# Designing a nanobody against an HTH cro/C1-type domain protein

The target, an HTH cro/C1-type domain-containing protein from Gammaproteobacteria: MNSLAPYLDELKKMKELGSDAELARFLGVSRTHISQIRSGIHMGELLCFELALMLKRKPIELLALNRAIRSKDSRLKRYWLDIHSQCMAK

The starting binder, a nanobody (VHH): QVQLVESGGGSVQAGGSLRLSCAASGKTLSNYTIGWFRQAPGKEREGVAALSWDLITTYYADSVKGRFTVSLDNAKNTVYLQMNSLKPEDTALYYCAALRRIRFSFSAPESEFYWGQGTQVTVSA

Predicted structure:
Amino acid sequence: MNSLAPYLDELKKMKELGSDAELARFLGVSRTHISQIRSGIHMGELLCFELALMLKRKPIELLALNRAIRSKDSRLKRYWLDIHSQCMAK
Amino acid sequence: QVQLVESGGGSVQAGGSLRLSCAASGKTLSNYTIGWFRQAPGKEREGVAALSWDLITTYYADSVKGRFTVSLDNAKNTVYLQMNSLKPEDTALYYCAALRRIRFSFSAPESEFYWGQGTQVTVSA
């Protein structure tokens, strides 16, 4: 998993949001910000935490992936990806 | 689309209490944040209280803190505003409003809110 886009799609289904414009409004972010996240850009940590809570997930599942995405050092990125993978292995 | 109906308004003496209800139909309130506004004659509408999407976070205008409490009954799809220690300056038409946002914002454009019809509260000295 190389972006938070699947989590955005899950929220759209859960909250019956019919478009990324509606999703952006619901989350209080720009439409451009949603597009950037879909292209593999990280989101702000508070928004990521709130997204996890809305999806009824442990925050570390989403926060680990978000930190991996923003990490420039390959060792740090691998560390966070390993943590994310451990959350998904259940 | 969500439809909101307020009830519970009325006349009360200063120091009294009232409980307002905002019943939702058409959609469940779990997809909305909910707030209360009020408007006194000749004045601008002002925000009073709101619930966040997590139902733990609340907001109160300074003028009502400690006297008003907002709550939700999920089973009845209804939001309540408990108003205690009422003062004549609390006299107003009270509206509930719903917003399809993660956090309620009193400054959102009025066209983004789903409004109830309002319920009158009158507090006599």
């Amino acid at each position: 998993m190389n972006s938070l886009a699947p989590y955005l799609d899950e929220l759209k289904k859960m909250k019956e949001l019919g478009s990324d414009a509606e999703l952006a409004r619901f989350l209080g972010v720009s439409r451009t910000h949603i597009s950037q996240i879909r292209s593999g850009i990280h989101m702000g940590e508070l928004l990521c935490f709130e997204l996890a809570l809305m999806l009824k997930r442990k925050p570390i599942e989403l926060l680990a992936l978000n930190r991996a995405i923003r990490s420039k050092d390959s060792r740090l990125k691998r560390y966070w990806l390993d943590i994310h993978s451990q959350c998904m292995a259940k | 689309q969500v439809q909101l109906v307020e009830s519970g308004g009325g006349s009360v003496q200063a120091g009294g209490s009232l409980r307002l209800s905002c019943a939702a139909s058409g959609k469940t309130l779990s997809n909305y944040t909910i707030g209360w506004f009020r408007q006194a004659p000749g004045k601008e509408r002002e925000g009073v209280a709101a619930l966040s999407w997590d139902l733990i976070t609340t907001y109160y205008a300074d003028s009502v803190k400690g006297r008003f409490t907002v709550s939700l009954d999920n089973a009845k799809n209804t939001v309540y505003l408990q108003m205690n220690s009422l003062k004549p300056e609390d006299t107003a038409l009270y509206y509930c409003a719903a917003l399809r946002r993660i956090r309620f914002s009193f400054s959102a454009p009025e066209s983004e809110f789903y409004w109830g019809q309002g319920t009158q509260v009158t507090v006599s000295a």

The site combines a hydrophobic patch on the target's helices (Phe26, Leu27, Leu53, Met54) with charged residues such as Lys15, Glu16, Arg25 and Glu50. Numbering runs sequentially along each chain and follows no antibody scheme.

All three binder loops take part at the start. In CDR1, Lys27 forms a salt bridge with target Glu16, and the Ser30 backbone hydrogen-bonds to target Lys15. In CDR2, Trp53 rests on target Leu53 and Met54. In CDR3, Arg100 hydrogen-bonds to the backbone of target Lys15 and Glu16, while Ile102 makes a backbone-to-backbone hydrogen bond with target Phe26 and sits against Phe26, Leu27, Glu50 and Met54.

Each step makes substitutions in the template, the best binder so far. All structures and binding effects here are computed, not measured.

Step 1. Which direction does predicted binding move with R101G+I102L+E112Y? Result: sharply downward, and the template stays. Binder Arg101 and Glu112 only graze the target near Arg25, whereas Ile102 lies well into the hydrophobic patch. The variant has no reliable modelled position on the target. Reshaping the well-packed isoleucine is a plausible cause, but the three substitutions cannot be separated here.

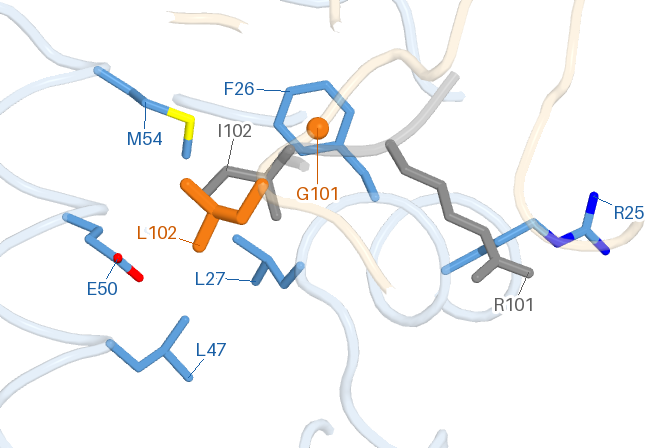
I102L and R101G near target Arg25, Phe26, Leu27 and Met54, with old side chains in gray, new ones in orange and target residues in blue. Only one of the repeated predictions is pictured each time, with dashes for its possible hydrogen bonds; the text follows the consensus of the predictions, so the two can differ.

Step 2. Can W53M+R101L+I102M be regarded as beneficial for engaging the target? Result: no, it is predicted to be inconsequential, and it is not kept. Binder Met102 preserves the isoleucine's contacts, and Leu101 leans on target Arg25 and Phe26. Binder position 53 trades target Leu53 and Met54 for Lys15 and Phe26. Elsewhere, binder Asn31 reaches target Lys15 and Glu112 pairs with target Arg25, yet these extra contacts bring no net advantage.

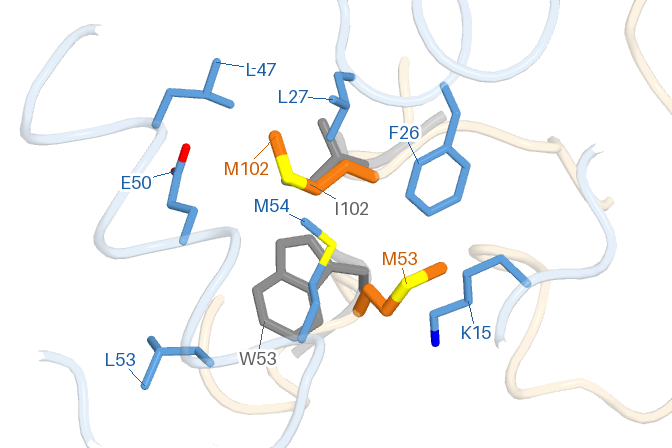
I102M and W53M among target Lys15, Phe26, Leu27, Leu53 and Met54.

Step 3. A quick check on S30T+I56G+E112D: gain, loss or wash? Result: a predicted gain, and all three enter the template. Binder Thr30 keeps the backbone hydrogen bond to target Lys15, position 56 has no lasting contact before or after, and Asp112 turns a glancing touch on target Arg25 into a salt bridge. Binder Asn31 and Asp54 settle against target Lys15 and Met54, respectively, although binder Arg101 draws near the similarly charged target Arg25. No single substitution can take the credit.

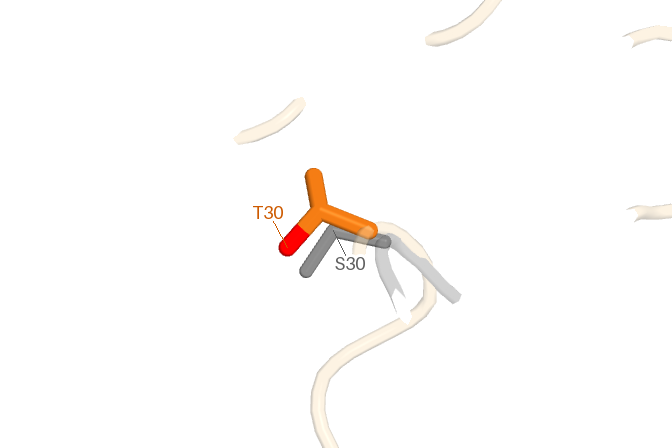
S30T, with no target residue close enough to be drawn.

Step 4. Does D112E hurt binding? Result: no, predicted binding is essentially unchanged, and Asp112 stays. Restoring the longer glutamate loses the salt bridge to target Arg25, but binder Arg101 also leaves that positive neighbor, so lost attraction and relieved repulsion may cancel. This reversal suggests that the previous gain owes more to S30T, I56G or both.

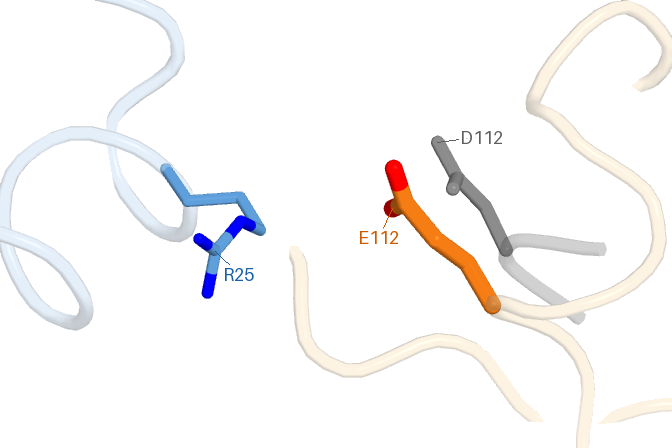
D112E beside target Arg25.

Step 5. Which way does L55Y move predicted binding? Result: downward, so the template keeps Leu55. The leucine fits against target Glu50 and Leu53, while the tyrosine variant cannot be placed on the target with confidence. A larger, rigid ring with a polar tip may fit this helical surface less well than a compact aliphatic group.

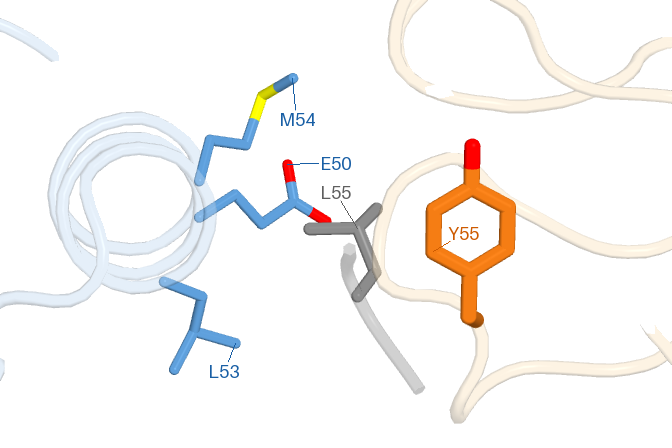
L55Y, laid onto the template's pose, near target Glu50, Leu53 and Met54.

Step 6. Is D54Y+L55R+I102V beneficial for engaging the target? Result: no, it is predicted to be highly detrimental and is dropped. In the template, Asp54 forms a salt bridge with target Lys15, and Leu55 and Ile102 cover the hydrophobic patch. The variant yields no dependable complex. It removes an acid, puts a charge on a packing position and shortens the isoleucine, any of which could contribute.

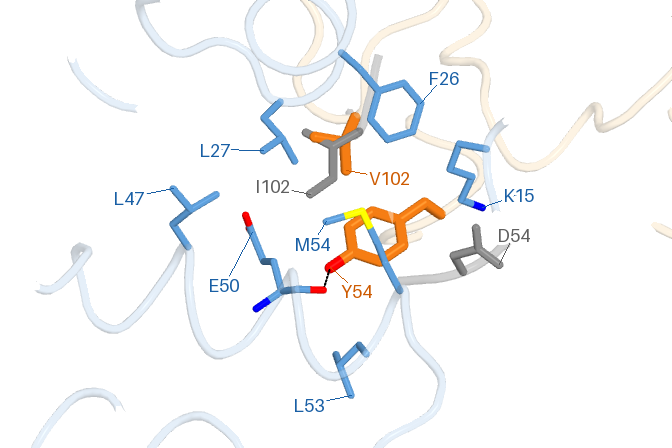
I102V and D54Y with target Lys15, Phe26, Leu27 and Met54.

Step 7. Is R101G a gain, a loss or a wash? Result: a predicted wash, leaving the template as it is. Binder Arg101 lies against target Arg25 and hydrogen-bonds to its backbone, at the price of bringing two positive charges together. Glycine merely brushes target Phe26. Binder Leu55 gains target Met54, while binder Lys27, Thr30 and Asp54 lose their respective links to target Glu16, Lys15 and Met54. Less repulsion plausibly offsets the losses.

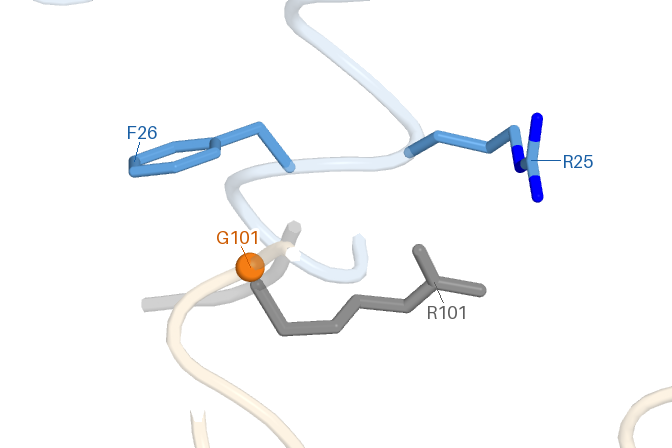
R101G next to target Arg25 and Phe26.

Step 8. Does R100W hurt binding? Result: yes, it hurts predicted binding badly and is not carried forward. Binder Arg100 donates hydrogen bonds to the backbone of target Lys15 and Glu16. With tryptophan, no convincing bound arrangement emerges, so there are no new contacts to explain the drop. The bulky double ring may be hard to accommodate here.

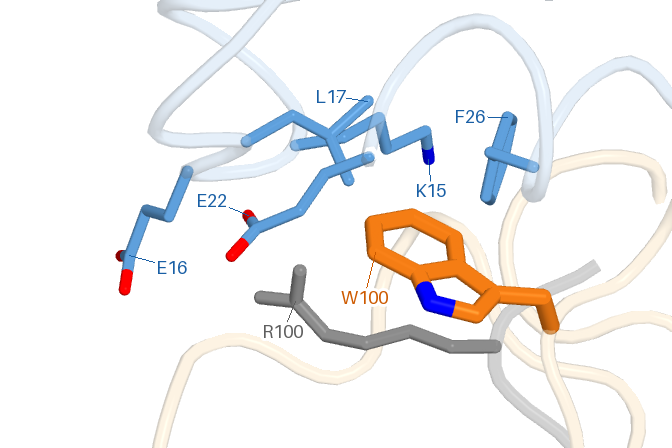
R100W, laid onto the template's pose, near target Lys15, Glu16, Leu17, Glu22 and Phe26.

Step 9. In which direction does T28N+R101G+F113L take predicted binding? Result: upward, making this the new template. Binder Asn28 lightly touches target Glu16, and position 113 still has no stable target contact. The contact shifts of step 7 recur, and binder Asn31 now also hydrogen-bonds to the backbone of target Lys15. Since R101G alone is neutral, the gain probably depends on T28N, F113L or both, perhaps through loop positioning.

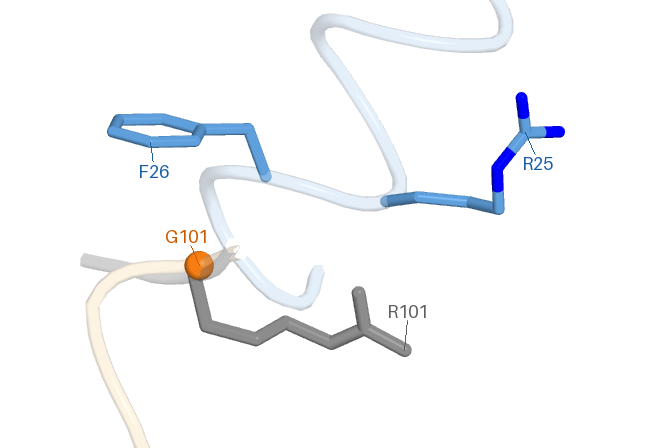
The R101G substitution of this combination, with target Arg25 and Phe26.

Step 10. Can I102L be counted as beneficial? Result: no, it is detrimental to predicted binding, and Ile102 remains. Leucine keeps the backbone hydrogen bond to target Phe26 and still meets Phe26 and Met54, but it loses target Leu27. The two side chains are isomers, so the likely issue is shape: isoleucine branches closer to the backbone and seems to fill this spot better.

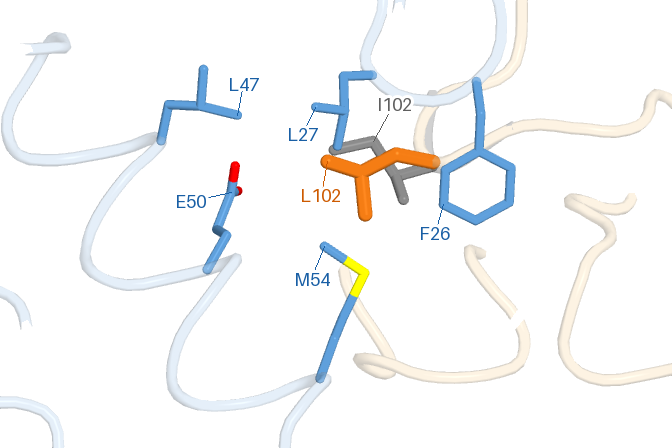
I102L against target Phe26, Leu27, Leu47, Glu50 and Met54.

Step 11. Gain, loss or wash for L55Y+I102G+R103G? Result: a large predicted loss, and the template stands. Binder Leu55 and Ile102 cover the hydrophobic patch between them, and Arg103 forms a salt bridge with target Glu50. The variant has no trustworthy pose. It repeats the unfavorable tyrosine and removes two interacting side chains, and the added glycines may also loosen CDR3.

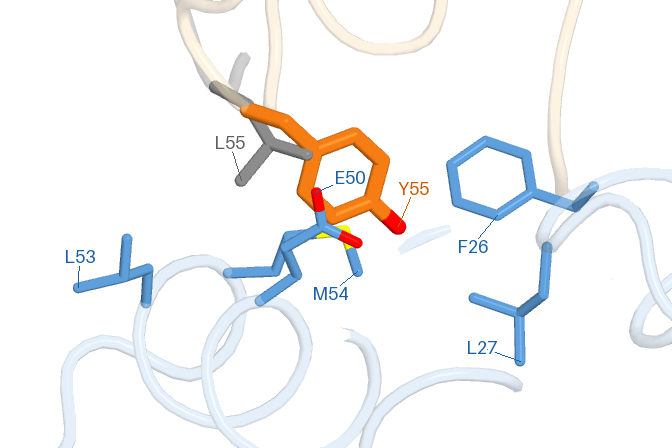
L55Y, overlaid on the template's pose, with target Phe26, Leu27, Glu50, Leu53 and Met54.

Step 12. Does N31R+L55A+I102L harm binding? Result: yes, the predicted harm is severe, and the variant is set aside. Its placement on the target is uncertain, so only the old contacts offer clues. Binder Asn31 nestles against target Lys15 and Phe26, where arginine could bring crowding and charge repulsion. Alanine removes most of binder Leu55's packing surface, and I102L is already unfavorable alone.

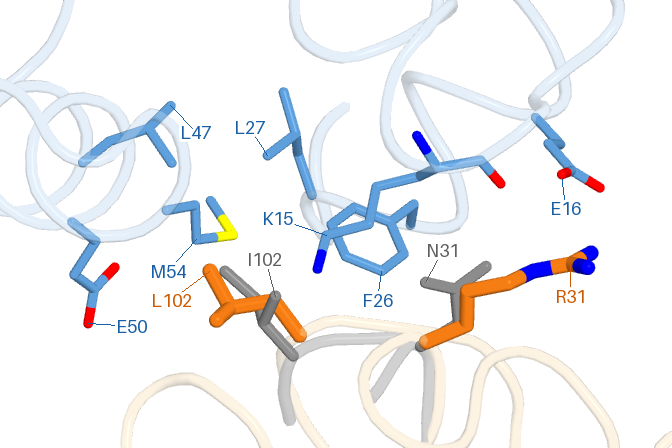
I102L and N31R near target Lys15, Glu16, Phe26, Leu27 and Met54.

Step 13. Where does predicted binding go with L55K+G101D+I102H? Result: steeply downward, with no change to the template. Lysine and histidine replace the two aliphatic binder residues that share target Met54, and aspartate replaces a glycine that only skims target Phe26. No credible complex is modelled. The cost of burying charged or polar groups against a hydrophobic surface is a reasonable explanation.

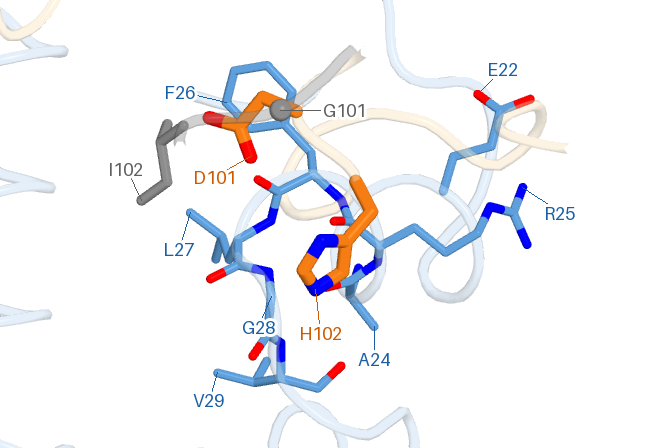
I102H and G101D, laid onto the template's pose, near target Glu22, Arg25, Phe26 and Leu27.

Step 14. Can R100F be regarded as beneficial for engaging the target? Result: yes, it is predicted to be highly beneficial, and it joins the template. Binder position 100 gives up its hydrogen bonds to the target backbone and instead lies against target Leu17, Glu22, Arg25 and Phe26. Binder Lys27 regains its salt bridge with target Glu16, and Thr30 hydrogen-bonds to target Lys15. A phenyl ring appears to suit a surface made of nonpolar side chains and the carbon stems of charged ones. Given the result with tryptophan, size and shape probably matter as much as aromatic character.

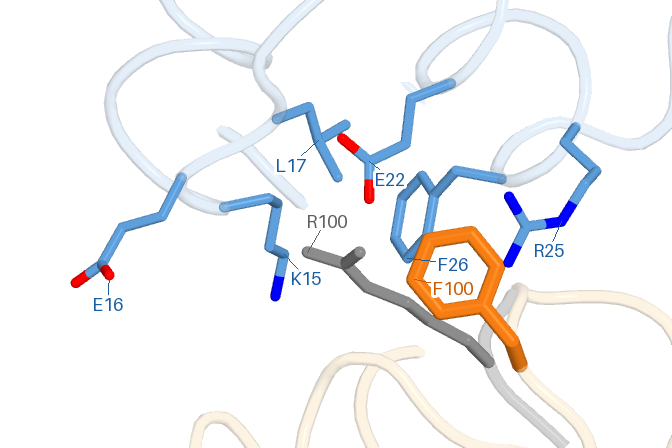
R100F among target Leu17, Glu22, Arg25 and Phe26.

Step 15. A quick check on K27P+F100Y+G101S: gain, loss or wash? Result: a large predicted loss, so none is kept. Binder Pro27 forfeits the salt bridge with target Glu16. Tyr100 hydrogen-bonds to the backbone of target Lys15 and retains target Leu17 and Phe26, but loses Glu22 and Arg25. Binder Ser101 bonds to the backbone of target Arg25 and Phe26. In CDR1, Thr30 loses its bond to target Lys15, while Asn31 shifts its bond from that lysine's backbone to its side chain and leaves target Phe26. The new hydrogen bonds apparently cannot repay these losses, though no one substitution can be blamed.

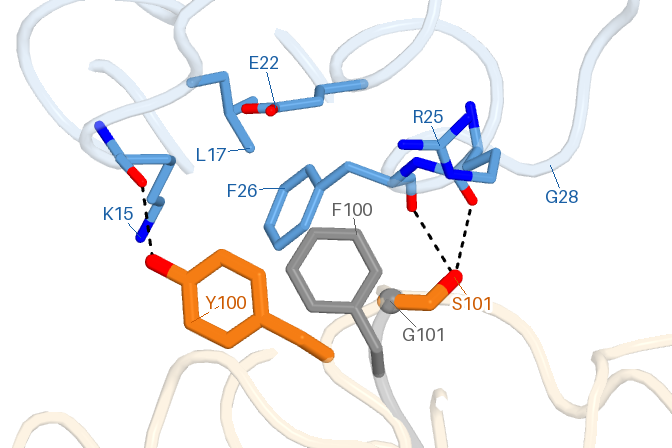
F100Y and G101S with target Lys15, Leu17, Glu22, Arg25 and Phe26.

Step 16. Does N31S+L55F+I102T hurt binding? Result: yes, predicted binding falls a long way, and the template holds. Binder Ser31 keeps target Phe26 but lets go of Lys15, while Phe55 touches the same residues as leucine. Binder Thr102 retains its backbone hydrogen bond but loses target Leu27, and Phe100 slips off target Glu22. Despite a new bond from the binder's Thr30 backbone to target Lys15, thinner packing at several places may account for the drop.

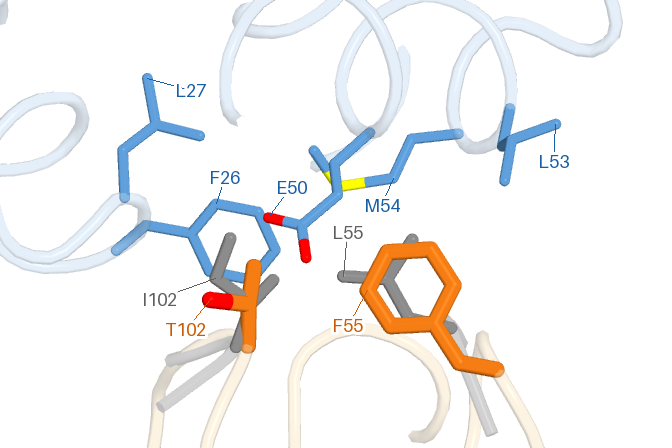
I102T and L55F against target Phe26, Leu27, Glu50, Leu53 and Met54.

The best design overall is the template from step 14. It carries T28N+S30T+I56G+R100F+R101G+E112D+F113L and is predicted to bind far better than the starting nanobody, with a confidently modelled interface.

Its sequence: QVQLVESGGGSVQAGGSLRLSCAASGKNLTNYTIGWFRQAPGKEREGVAALSWDLGTTYYADSVKGRFTVSLDNAKNTVYLQMNSLKPEDTALYYCAALFGIRFSFSAPESDLYWGQGTQVTVSA

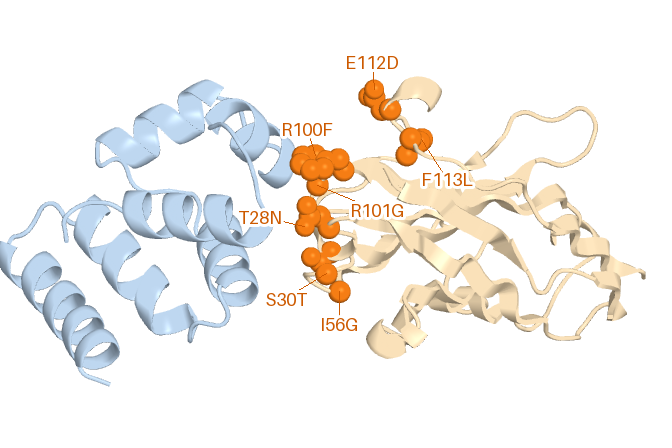
The whole final complex, with the target in pale blue, the binder in pale orange and side chains that differ from the start as orange spheres.

So what does this target want from a binder? The predictions favor well-fitted hydrophobic side chains at three binder positions: phenylalanine at 100 against target Leu17, Glu22, Arg25 and Phe26; isoleucine at 102 against target Phe26, Leu27 and Met54, with its backbone bonded to Phe26; and leucine at 55 against target Glu50, Leu53 and Met54. Methionine at 102 also reaches target Leu27 and appears tolerated, though it is seen only in combination.

Around this core, the favored design has complementary polar groups. Binder Thr30, Asn31 and Asp54 engage target Lys15, while binder Lys27 and Arg103 pair with target Glu16 and Glu50, respectively. None of these binder residues is varied alone, so their individual worth is less certain. Binder position 101 needs no side chain, and either acid serves at 112.

The predictions argue against tryptophan at 100, tyrosine at 55 and leucine at 102, each unfavorable on its own. They also disfavor the combinations that put small, polar or charged residues at 55 and 102, or that trade packing and a salt bridge for extra hydrogen bonds.